# Reading an antibody interface on a helix-turn-helix regulator

The target is a helix-turn-helix transcriptional regulator from Oscillospiraceae, or possibly one domain of it. The site spans two stretches, roughly target residues 25 to 37 and 45 to 54, which are mostly helical and mix charged with hydrophobic side chains.

Target sequence: MADKIPFDNIRAEISRRRWSIDEFCEKIGIGRKTFYNWEEKGDFSISYLIKMSELFGISTDELLGIDKTA

The binder is an antibody Fv, numbered sequentially along each chain.

Starting design: VH: EVQLVESGGGLVQPGGSLRLSCAASGFTFSDYDMSWVRQAPGKGLEWVANILKDDDDTYYLDSLKGRFTISRDNAKNSLYLQMNSLRAEDTAVYYCARSNGPQPGALDPWGQGTLVTVSS VL: DIQMTQSPSSLSASVGDRVTITCRASQGVYSFLAWYQQKPGKAPKLLLYAASTLQSGVPSRFSGSGSGTDFTLTISSLQPEDFATYYCQQAMGVSWTFGQGTKVEIK

The predicted pose of the binder on its target:
Amino acid sequence: MADKIPFDNIRAEISRRRWSIDEFCEKIGIGRKTFYNWEEKGDFSISYLIKMSELFGISTDELLGIDKTA
Amino acid sequence: EVQLVESGGGLVQPGGSLRLSCAASGFTFSDYDMSWVRQAPGKGLEWVANILKDDDDTYYLDSLKGRFTISRDNAKNSLYLQMNSLRAEDTAVYYCARSNGPQPGALDPWGQGTLVTVSS
Amino acid sequence: DIQMTQSPSSLSASVGDRVTITCRASQGVYSFLAWYQQKPGKAPKLLLYAASTLQSGVPSRFSGSGSGTDFTLTISSLQPEDFATYYCQQAMGVSWTFGQGTKVEIK
């Protein structure tokens, strides 16, 4: 099964804002351990995808890097 | 079906301690963030503390940090609030509430509350 | 620290009235706002989340609007069971605050 959650995009958005991982986690309401578990799995719930979209000011498609070549 | 039941409230003197408990049932407790919210008699709601489903992540109302400790035991489906150095202004009904439903931070359901009275 | 200010603090209304309660955040909270109803001696009950999404089992006469800093709860036709105190709550991040509450009383 293809990995549909590219955490490189999420980390890039965090970096653009000069946030630490802890700072990002507090803004979306998760723990640091949860972030690393999500990154390892490549998956998380849609409610947090929507929250990230609002927080970063980009679309969910843009955040997910919707890619038809895979 | 989904139930939260608080216990451990009572009358305590200033400077004393109490430990509140919240027993959860009807859902997978370990999947949810949990909160304590309090309400002084005749007053509004005040958030006290959160513990994320990852139990090493806790957050407190600034004025309570250092006196109150939120904790959870996922094996017992239980949430706790240890309250130390109690003051008269801590007198309130303390509610246990579940977070991280359809929107993270929205609280549903709430328990019926347990009254803590801090009086000389 | 995000302060939530409700307006009005109380109101008197009759059955059938349209009731509007406002909530203002001291800084932007996007759509991360919940509304609660509380009757005397009872725990609060979630009415709306995500500013405008109705919680399951809540009557459709309740509606919410707004984003950013300004939010509104509307009861389109007040019923006898709607006399209660209403609270808004910001759900931004991990530290939350409630408005001071709005008491809706029978006229």

At the outset, heavy-chain CDR-H2 lies along the first stretch, while CDR-H3 and light-chain CDR-L1 meet the second. Light-chain CDR-L3 reaches both. Every structure and every verdict on binding here comes from computation, not measurement. Each mutant is compared with the parent, the best design so far.

## Heavy-chain Ser57, light-chain Phe30 and Ile32

Q: Could serine in place of heavy-chain Asp57, with phenylalanine in place of light-chain Tyr30 and isoleucine in place of Phe32, weaken the modelled interaction?

A: Yes, it likely weakens it greatly, and no reliable pose emerges. In the parent, Asp57 rests on target Gly31, Tyr30 on target Glu54, and Phe32 on target Lys51 and Glu54. Losing the flat ring at 32 may matter, though three simultaneous mutations leave the cause open.

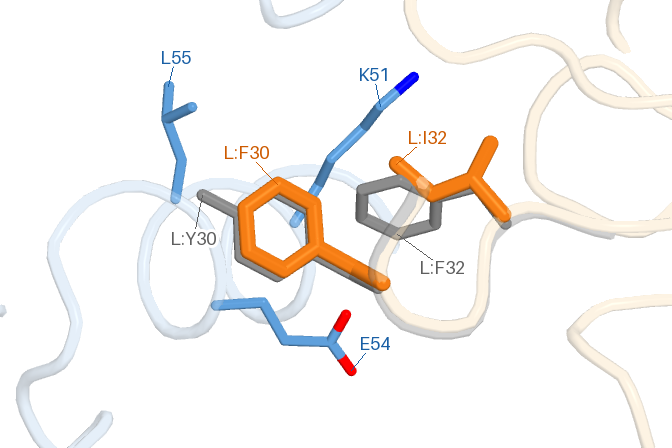
Light-chain Ile32 and Phe30 are overlaid on the parent's pose near target Lys51, Glu54 and Leu55, with old side chains gray, new ones orange and target residues blue. Dashes in these pictures mark polar contacts in a single prediction; the text goes by what most predictions agree on, which may be fewer bonds.

## Heavy-chain Pro57, light-chain His30 and Asn31

Q: Is the mutant with proline in place of heavy-chain Asp57, histidine in place of light-chain Tyr30 and asparagine in place of Ser31 predicted to bind better?

A: No, it is predicted to be comparable, so the parent stays. The pose shifts, with Pro57 still against target Gly31. Asn31 gives up serine's hydrogen bond to target Glu54, but His30 makes one and packs against target Ile50. The exchange may roughly balance.

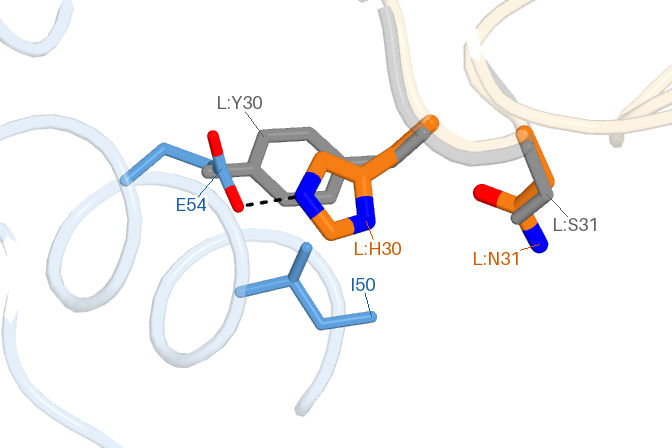
Light-chain His30 and Asn31 appear near target Ile50 and Glu54, with the parent overlaid on the new pose.

## Heavy-chain Met52, light-chain Trp32

Q: Are methionine in place of heavy-chain Leu52 and tryptophan in place of light-chain Phe32 positive, negative or null for predicted affinity?

A: Positive, most likely, and both carry forward. Trp32 keeps phenylalanine's packing on target Lys51 and Glu54, reaches target Leu55, and hydrogen-bonds to Glu54. Indole offers a broader face and an NH donor, which plausibly explains the gain. Met52, however, only grazes the target where leucine packed against its Ile30. Other contacts come and go, and neither mutation is tested alone.

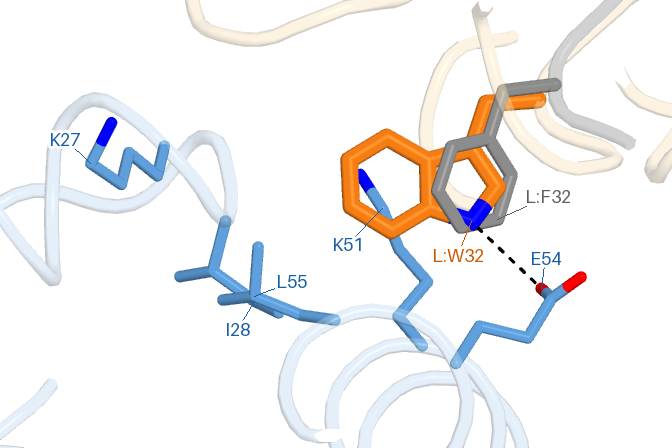
Light-chain Trp32 is shown with target Lys51, Glu54 and Leu55.

## Heavy-chain Glu55, Lys57 and Leu59

Q: Would glutamate in place of heavy-chain Asp55, lysine in place of Asp57 and leucine in place of Tyr59 be expected to mature affinity?

A: No, they are expected to erode it. Asp55 hydrogen-bonds to the backbone of target Arg32, a contact the longer glutamate loses. Lys57 packs against target Gly31 but brings positive charge near that arginine, perhaps a further cost. Neither residue at 59 holds a steady contact.

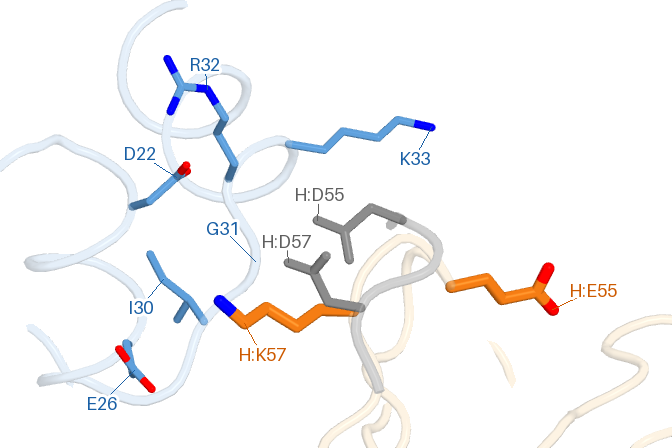
Heavy-chain Lys57 and Glu55 are shown near target Gly31, Arg32 and Lys33.

## Heavy-chain Trp104, light-chain His30

Q: Would tryptophan in place of heavy-chain Pro104 and histidine in place of light-chain Tyr30 strengthen the modelled grip?

A: No, the modelled grip is much weaker, with no dependable pose. In CDR-H3, Pro104 nestles against target Ser47, Tyr48 and Lys51, where tryptophan may be too large. Histidine at 30 appeared earlier without overall harm, so suspicion leans toward position 104.

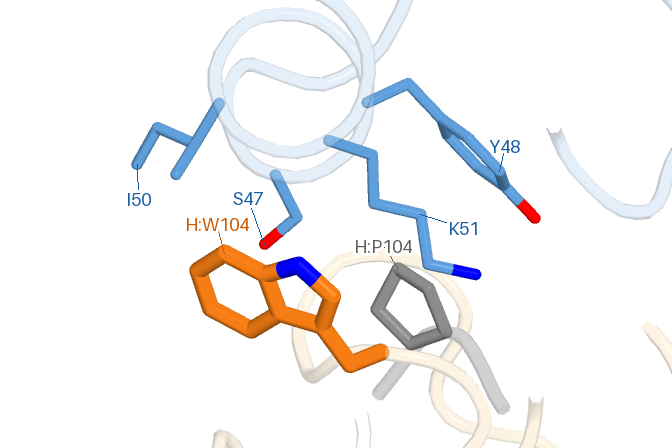
Heavy-chain Trp104 is shown with target Ser47, Tyr48, Ile50 and Lys51.

## Heavy-chain Glu59 and Thr104, light-chain Ile31

Q: Could glutamate in place of heavy-chain Tyr59, threonine in place of Pro104 and isoleucine in place of light-chain Ser31 weaken predicted binding?

A: Yes, it likely weakens it sharply, leaving the complex unresolved. Tyr59 has no steady contact to lose, but isoleucine lacks the hydroxyl that Ser31 offers target Glu54. Threonine is small, so if position 104 is responsible, proline's rigid shape may count as well as its size.

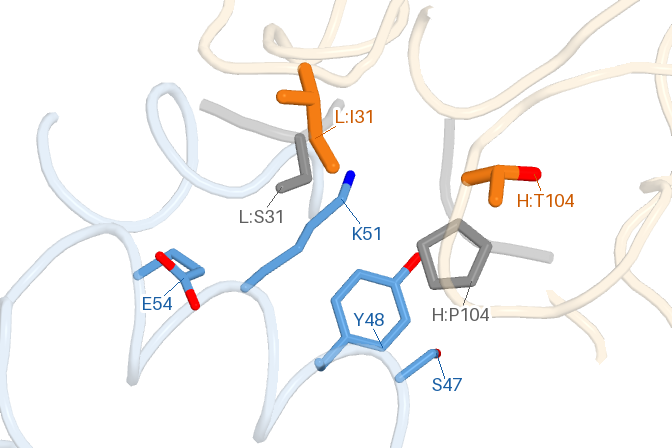
Heavy-chain Thr104 and light-chain Ile31 are shown with target Ser47, Tyr48, Lys51 and Glu54.

## Heavy-chain Arg102, light-chain Phe30

Q: Is the mutant with arginine in place of heavy-chain Pro102 and phenylalanine in place of light-chain Tyr30 predicted to be the better binder?

A: No, it is predicted to be worse. Phe30 preserves tyrosine's packing on target Glu54 and Leu55, but Arg102 loses the backbone hydrogen bond that Pro102 makes to target Ser47. Light-chain Ser31 also loses its backbone bond to Glu54, while light-chain Ala91 regains one to target Lys51. Proline may be holding CDR-H3 in a useful shape.

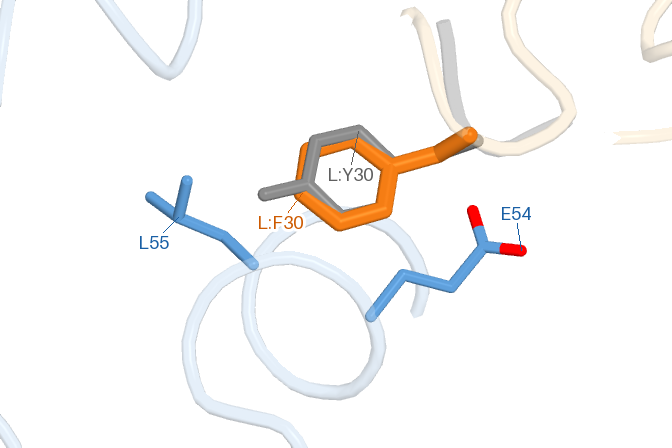
Light-chain Phe30 is shown beside target Glu54 and Leu55.

## Heavy-chain Leu100, light-chain Ala31

Q: How do leucine in place of heavy-chain Asn100 and alanine in place of light-chain Ser31 rate for predicted affinity?

A: Strongly negative, most likely, and the pose is uncertain. Alanine removes a side-chain hydrogen bond to target Glu54. Asn100 only brushes target Gly29 and Tyr48, so its contacts explain little, although leucine could crowd the loop.

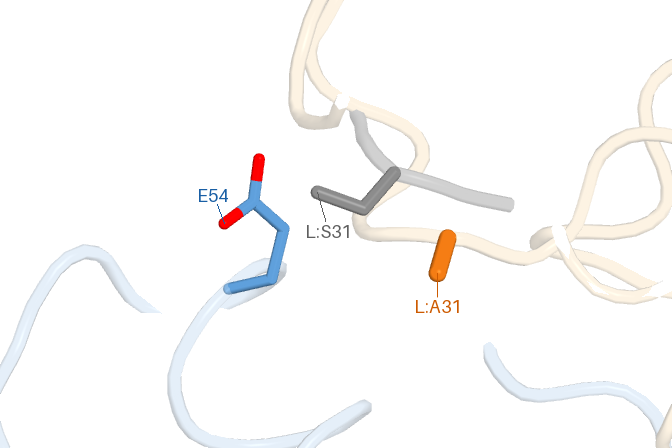
Light-chain Ala31 is shown beside target Glu54.

## Heavy-chain Asn54 and Tyr104

Q: Would asparagine in place of heavy-chain Asp54 and tyrosine in place of Pro104 count as affinity maturation in the prediction?

A: No, predicted affinity erodes badly, and no convincing pose forms. Asp54 packs against target Lys33 and hydrogen-bonds to target Thr34 and Asn37. Asparagine keeps its shape but drops a charge suited to this basic stretch. This is also another replacement of Pro104 that accompanies a steep decline.

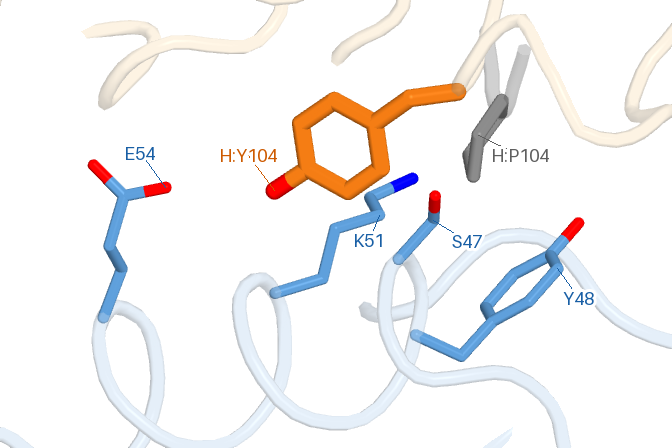
Heavy-chain Tyr104 is overlaid on the parent's pose near target Ser47, Tyr48 and Lys51.

## Heavy-chain Leu52, light-chain Asn32

Q: Would leucine in place of heavy-chain Met52 and asparagine in place of light-chain Trp32 tighten the computed grip?

A: No, the computed grip loosens greatly, with no trustworthy pose. Leu52 simply restores the starting residue, which points toward position 32. Asparagine can donate a hydrogen bond, but it cannot cover target Lys51, Glu54 and Leu55 as indole does.

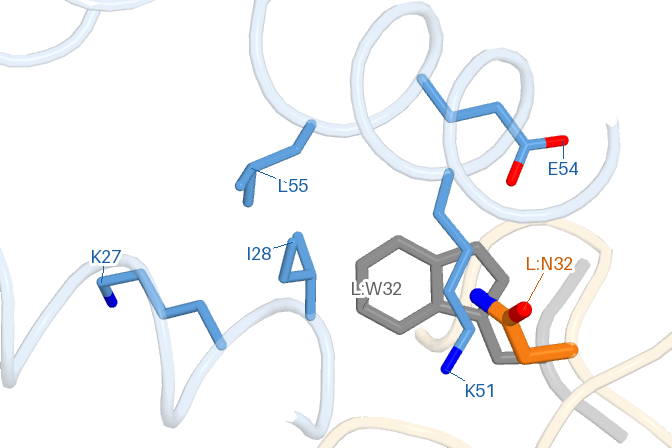
Light-chain Asn32 is shown with target Lys51, Glu54 and Leu55.

## Heavy-chain Asn57, light-chain Glu91

Q: Could asparagine in place of heavy-chain Asp57 and glutamate in place of light-chain Ala91 weaken the modelled interaction?

A: Yes, it likely weakens it severely, and the binder finds no settled position. Asp57 only skims target Gly31 and Arg32, as Ala91 does target Lys51, so the contacts give no clear reason. Glutamate might seem a natural partner for lysine, but there may be no room for it.

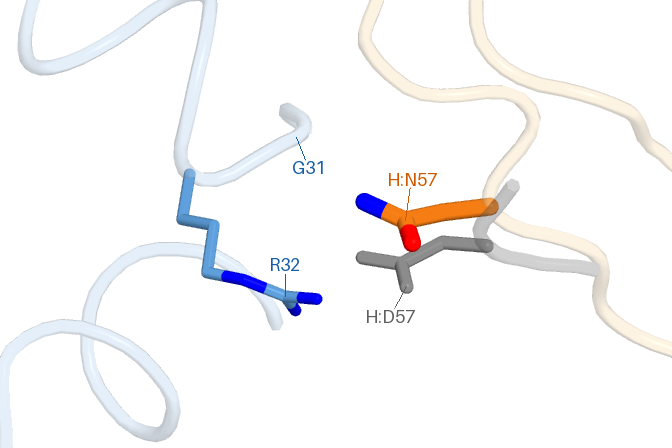
Heavy-chain Asn57 is overlaid on the parent's pose near target Gly31 and Arg32.

## Heavy-chain Asp53, Arg54 and Tyr100

Q: Is the mutant with aspartate in place of heavy-chain Lys53, arginine in place of Asp54 and tyrosine in place of Asn100 predicted to bind better?

A: No, it is predicted to be far worse, with no credible pose. Lys53 and Asn100 make only glancing contacts, whereas Asp54 bonds to target Thr34 and Asn37. Arginine there would put positive charge beside target Lys33, and tyrosine again adds bulk at 100. Either could be costly.

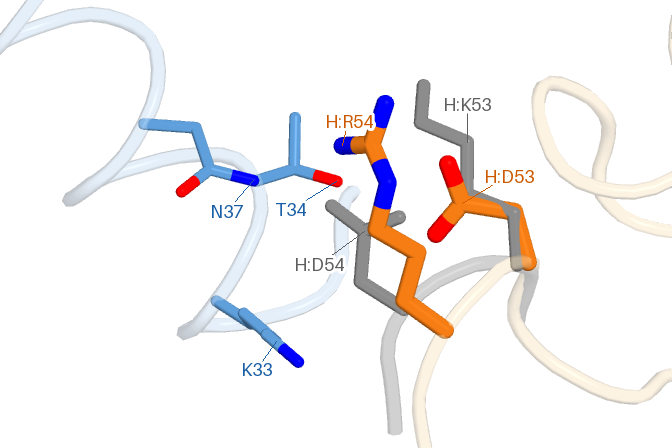
Heavy-chain Arg54 and Asp53 are overlaid on the parent's pose near target Lys33, Thr34 and Asn37.

## Heavy-chain Leu53 and Gly100

Q: Are leucine in place of heavy-chain Lys53 and glycine in place of Asn100 positive, negative or null for predicted affinity?

A: Strongly positive, most likely, and this becomes the parent. Where lysine grazed target Thr34, Leu53 packs against target Lys33, with one less positive charge facing it. Gly100 makes no steady contact but may give the loop room.

The pose shifts, bringing heavy-chain Met52 onto target Gly31, Asp57 to the backbone of target Arg32, and Tyr59 onto target Glu26. A few contacts lapse, including the bond from heavy-chain Asp54 to target Thr34. The two mutations share the credit.

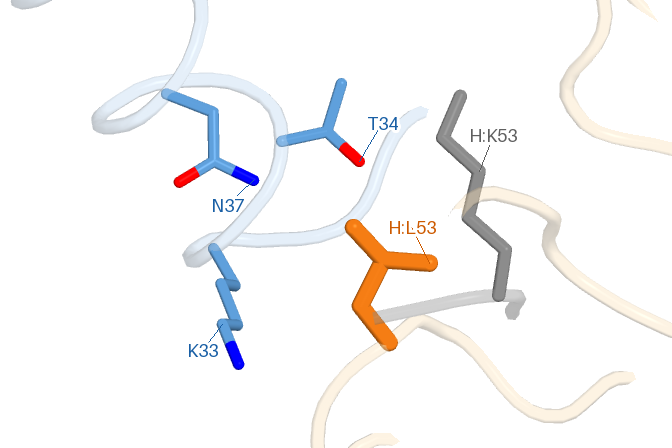
Heavy-chain Leu53 is shown with target Lys33, Thr34 and Asn37.

## Heavy-chain Leu33, light-chain Val32 and Tyr92

Q: Would leucine in place of heavy-chain Asp33, valine in place of light-chain Trp32 and tyrosine in place of Met92 be expected to mature affinity?

A: No, a steep loss is expected, and the pose is unresolved. Asp33 and Met92 touch the target only lightly. Valine gives up both tryptophan's broad face over target Lys51 and its hydrogen bond to target Glu54, making it the likeliest cause.

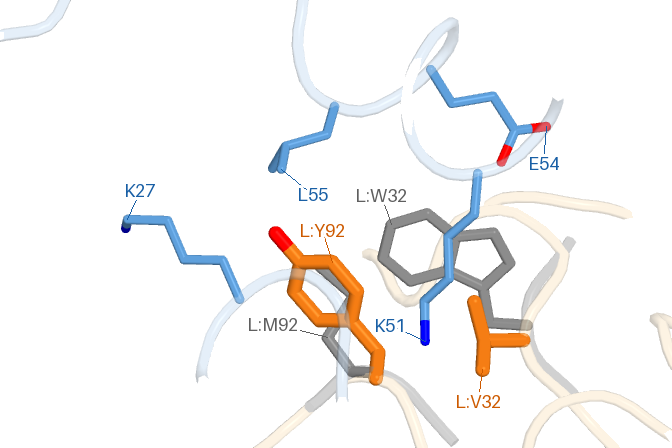
Light-chain Val32 and Tyr92 are overlaid on the parent's pose near target Lys27, Lys51 and Glu54.

## Heavy-chain Leu52, light-chain Asn32 and Asn93

Q: Would leucine in place of heavy-chain Met52, with asparagine in place of both light-chain Trp32 and Gly93, strengthen the modelled grip?

A: No, the modelled grip weakens drastically, again without a reliable pose. Met52 now packs against target Gly31, and Gly93 skims target Glu26, Lys27 and Gly29, so either could contribute. Still, every mutant lacking an aromatic ring at 32 has fared this poorly.

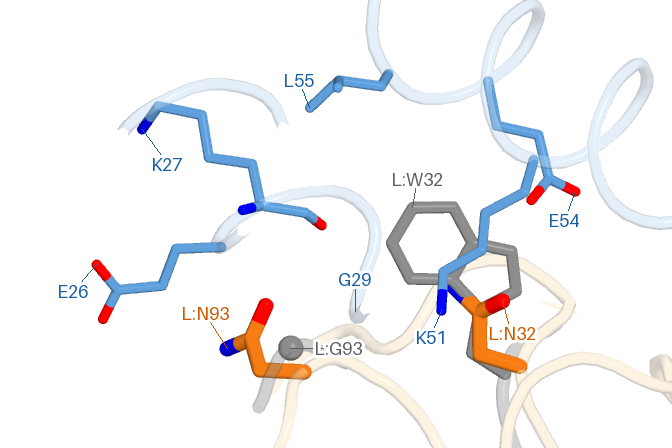
Light-chain Asn32 and Asn93 are shown with target Glu26, Lys27, Lys51 and Glu54.

## Light-chain Asp30, Arg31 and Trp49

Q: Could aspartate in place of light-chain Tyr30, arginine in place of Ser31 and tryptophan in place of Tyr49 weaken predicted binding?

A: Unlikely; they should strengthen it, and all three carry forward. Arg31 turns serine's hydrogen bond to target Glu54 into a salt bridge, the most plausible source of the gain. Asp30 still packs against Glu54 but brings like charge close, so it may be merely tolerated. Framework Trp49, like tyrosine, only brushes target Ser47. Elsewhere, heavy-chain Tyr59 gains a hydrogen bond to target Glu26, and Pro104 slips off target Lys51.

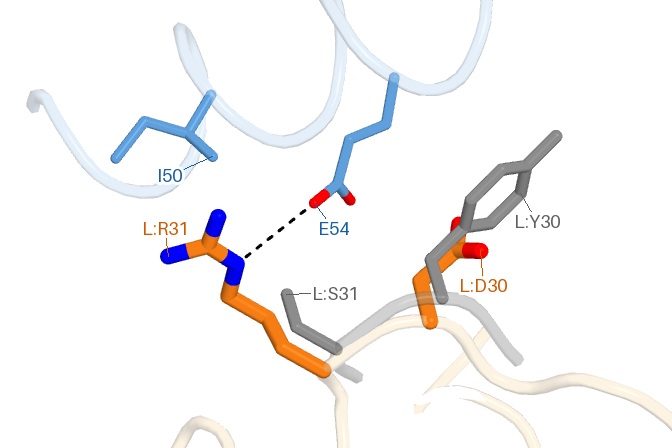
Light-chain Asp30 and Arg31 are shown with target Ile50 and Glu54.

## Heavy-chain Pro33 and Leu102

Q: Is the mutant with proline in place of heavy-chain Asp33 and leucine in place of Pro102 predicted to be the better binder?

A: No, it is predicted to be far worse. Pro102's backbone hydrogen bond, now to target Ser45, gives way to leucine packing on target Ile46, while Pro33 meets Ser45. The pose shifts, pulling heavy-chain Met52 off target Gly31, and Leu53 and Asp54 off target Lys33. New contacts, including a salt bridge from Asp54 to target Lys41, apparently do not compensate.

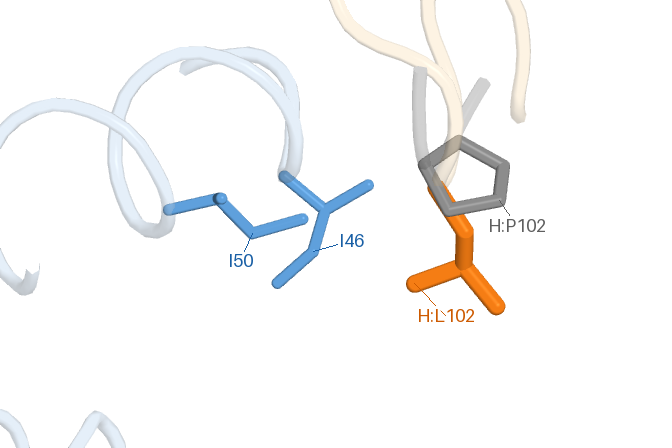
Heavy-chain Leu102 appears near target Ile46 and Ile50, with the parent overlaid on the new pose.

## What this target wants

The best design carries heavy-chain Met52, Leu53 and Gly100, with light-chain Asp30, Arg31, Trp32 and Trp49. It is predicted to bind far better than the start, with a confidently modelled interface.

Final design: VH: EVQLVESGGGLVQPGGSLRLSCAASGFTFSDYDMSWVRQAPGKGLEWVANIMLDDDDTYYLDSLKGRFTISRDNAKNSLYLQMNSLRAEDTAVYYCARSGGPQPGALDPWGQGTLVTVSS VL: DIQMTQSPSSLSASVGDRVTITCRASQGVDRWLAWYQQKPGKAPKLLLWAASTLQSGVPSRFSGSGSGTDFTLTISSLQPEDFATYYCQQAMGVSWTFGQGTKVEIK

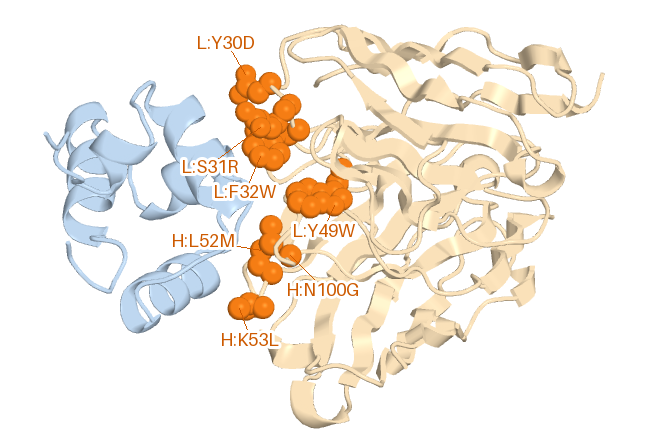
The final complex shows the target in pale blue and the binder in pale orange, with side chains that differ from the start as orange spheres.

Around target Lys51 and Glu54, the predictions favor a large aromatic at light-chain 32, preferably tryptophan, and a donor or positive charge such as Arg31 beside it. Light-chain Ala91 and Met92 add backbone hydrogen bonds to Lys51.

Along the basic stretch, they favor acids and hydrophobic packing. In the final model, heavy-chain Asp54, Asp56 and Asp57 form salt bridges with target Arg32, while Met52 covers target Ile30 and Gly31, and Leu53 covers target Lys33 and Thr34. Heavy-chain Tyr59 and light-chain Val94 meet target Glu26.

In heavy-chain CDR-H3, they favor glycine at 100 and prolines at 102 and 104, the latter pair facing target Ser45, Ser47 and Tyr48.

They disfavor non-aromatic residues at light-chain 32, positive charge in CDR-H2, bulk at heavy-chain 100, and loss of either proline. Because the mutations always come in groups, each preference remains an inference.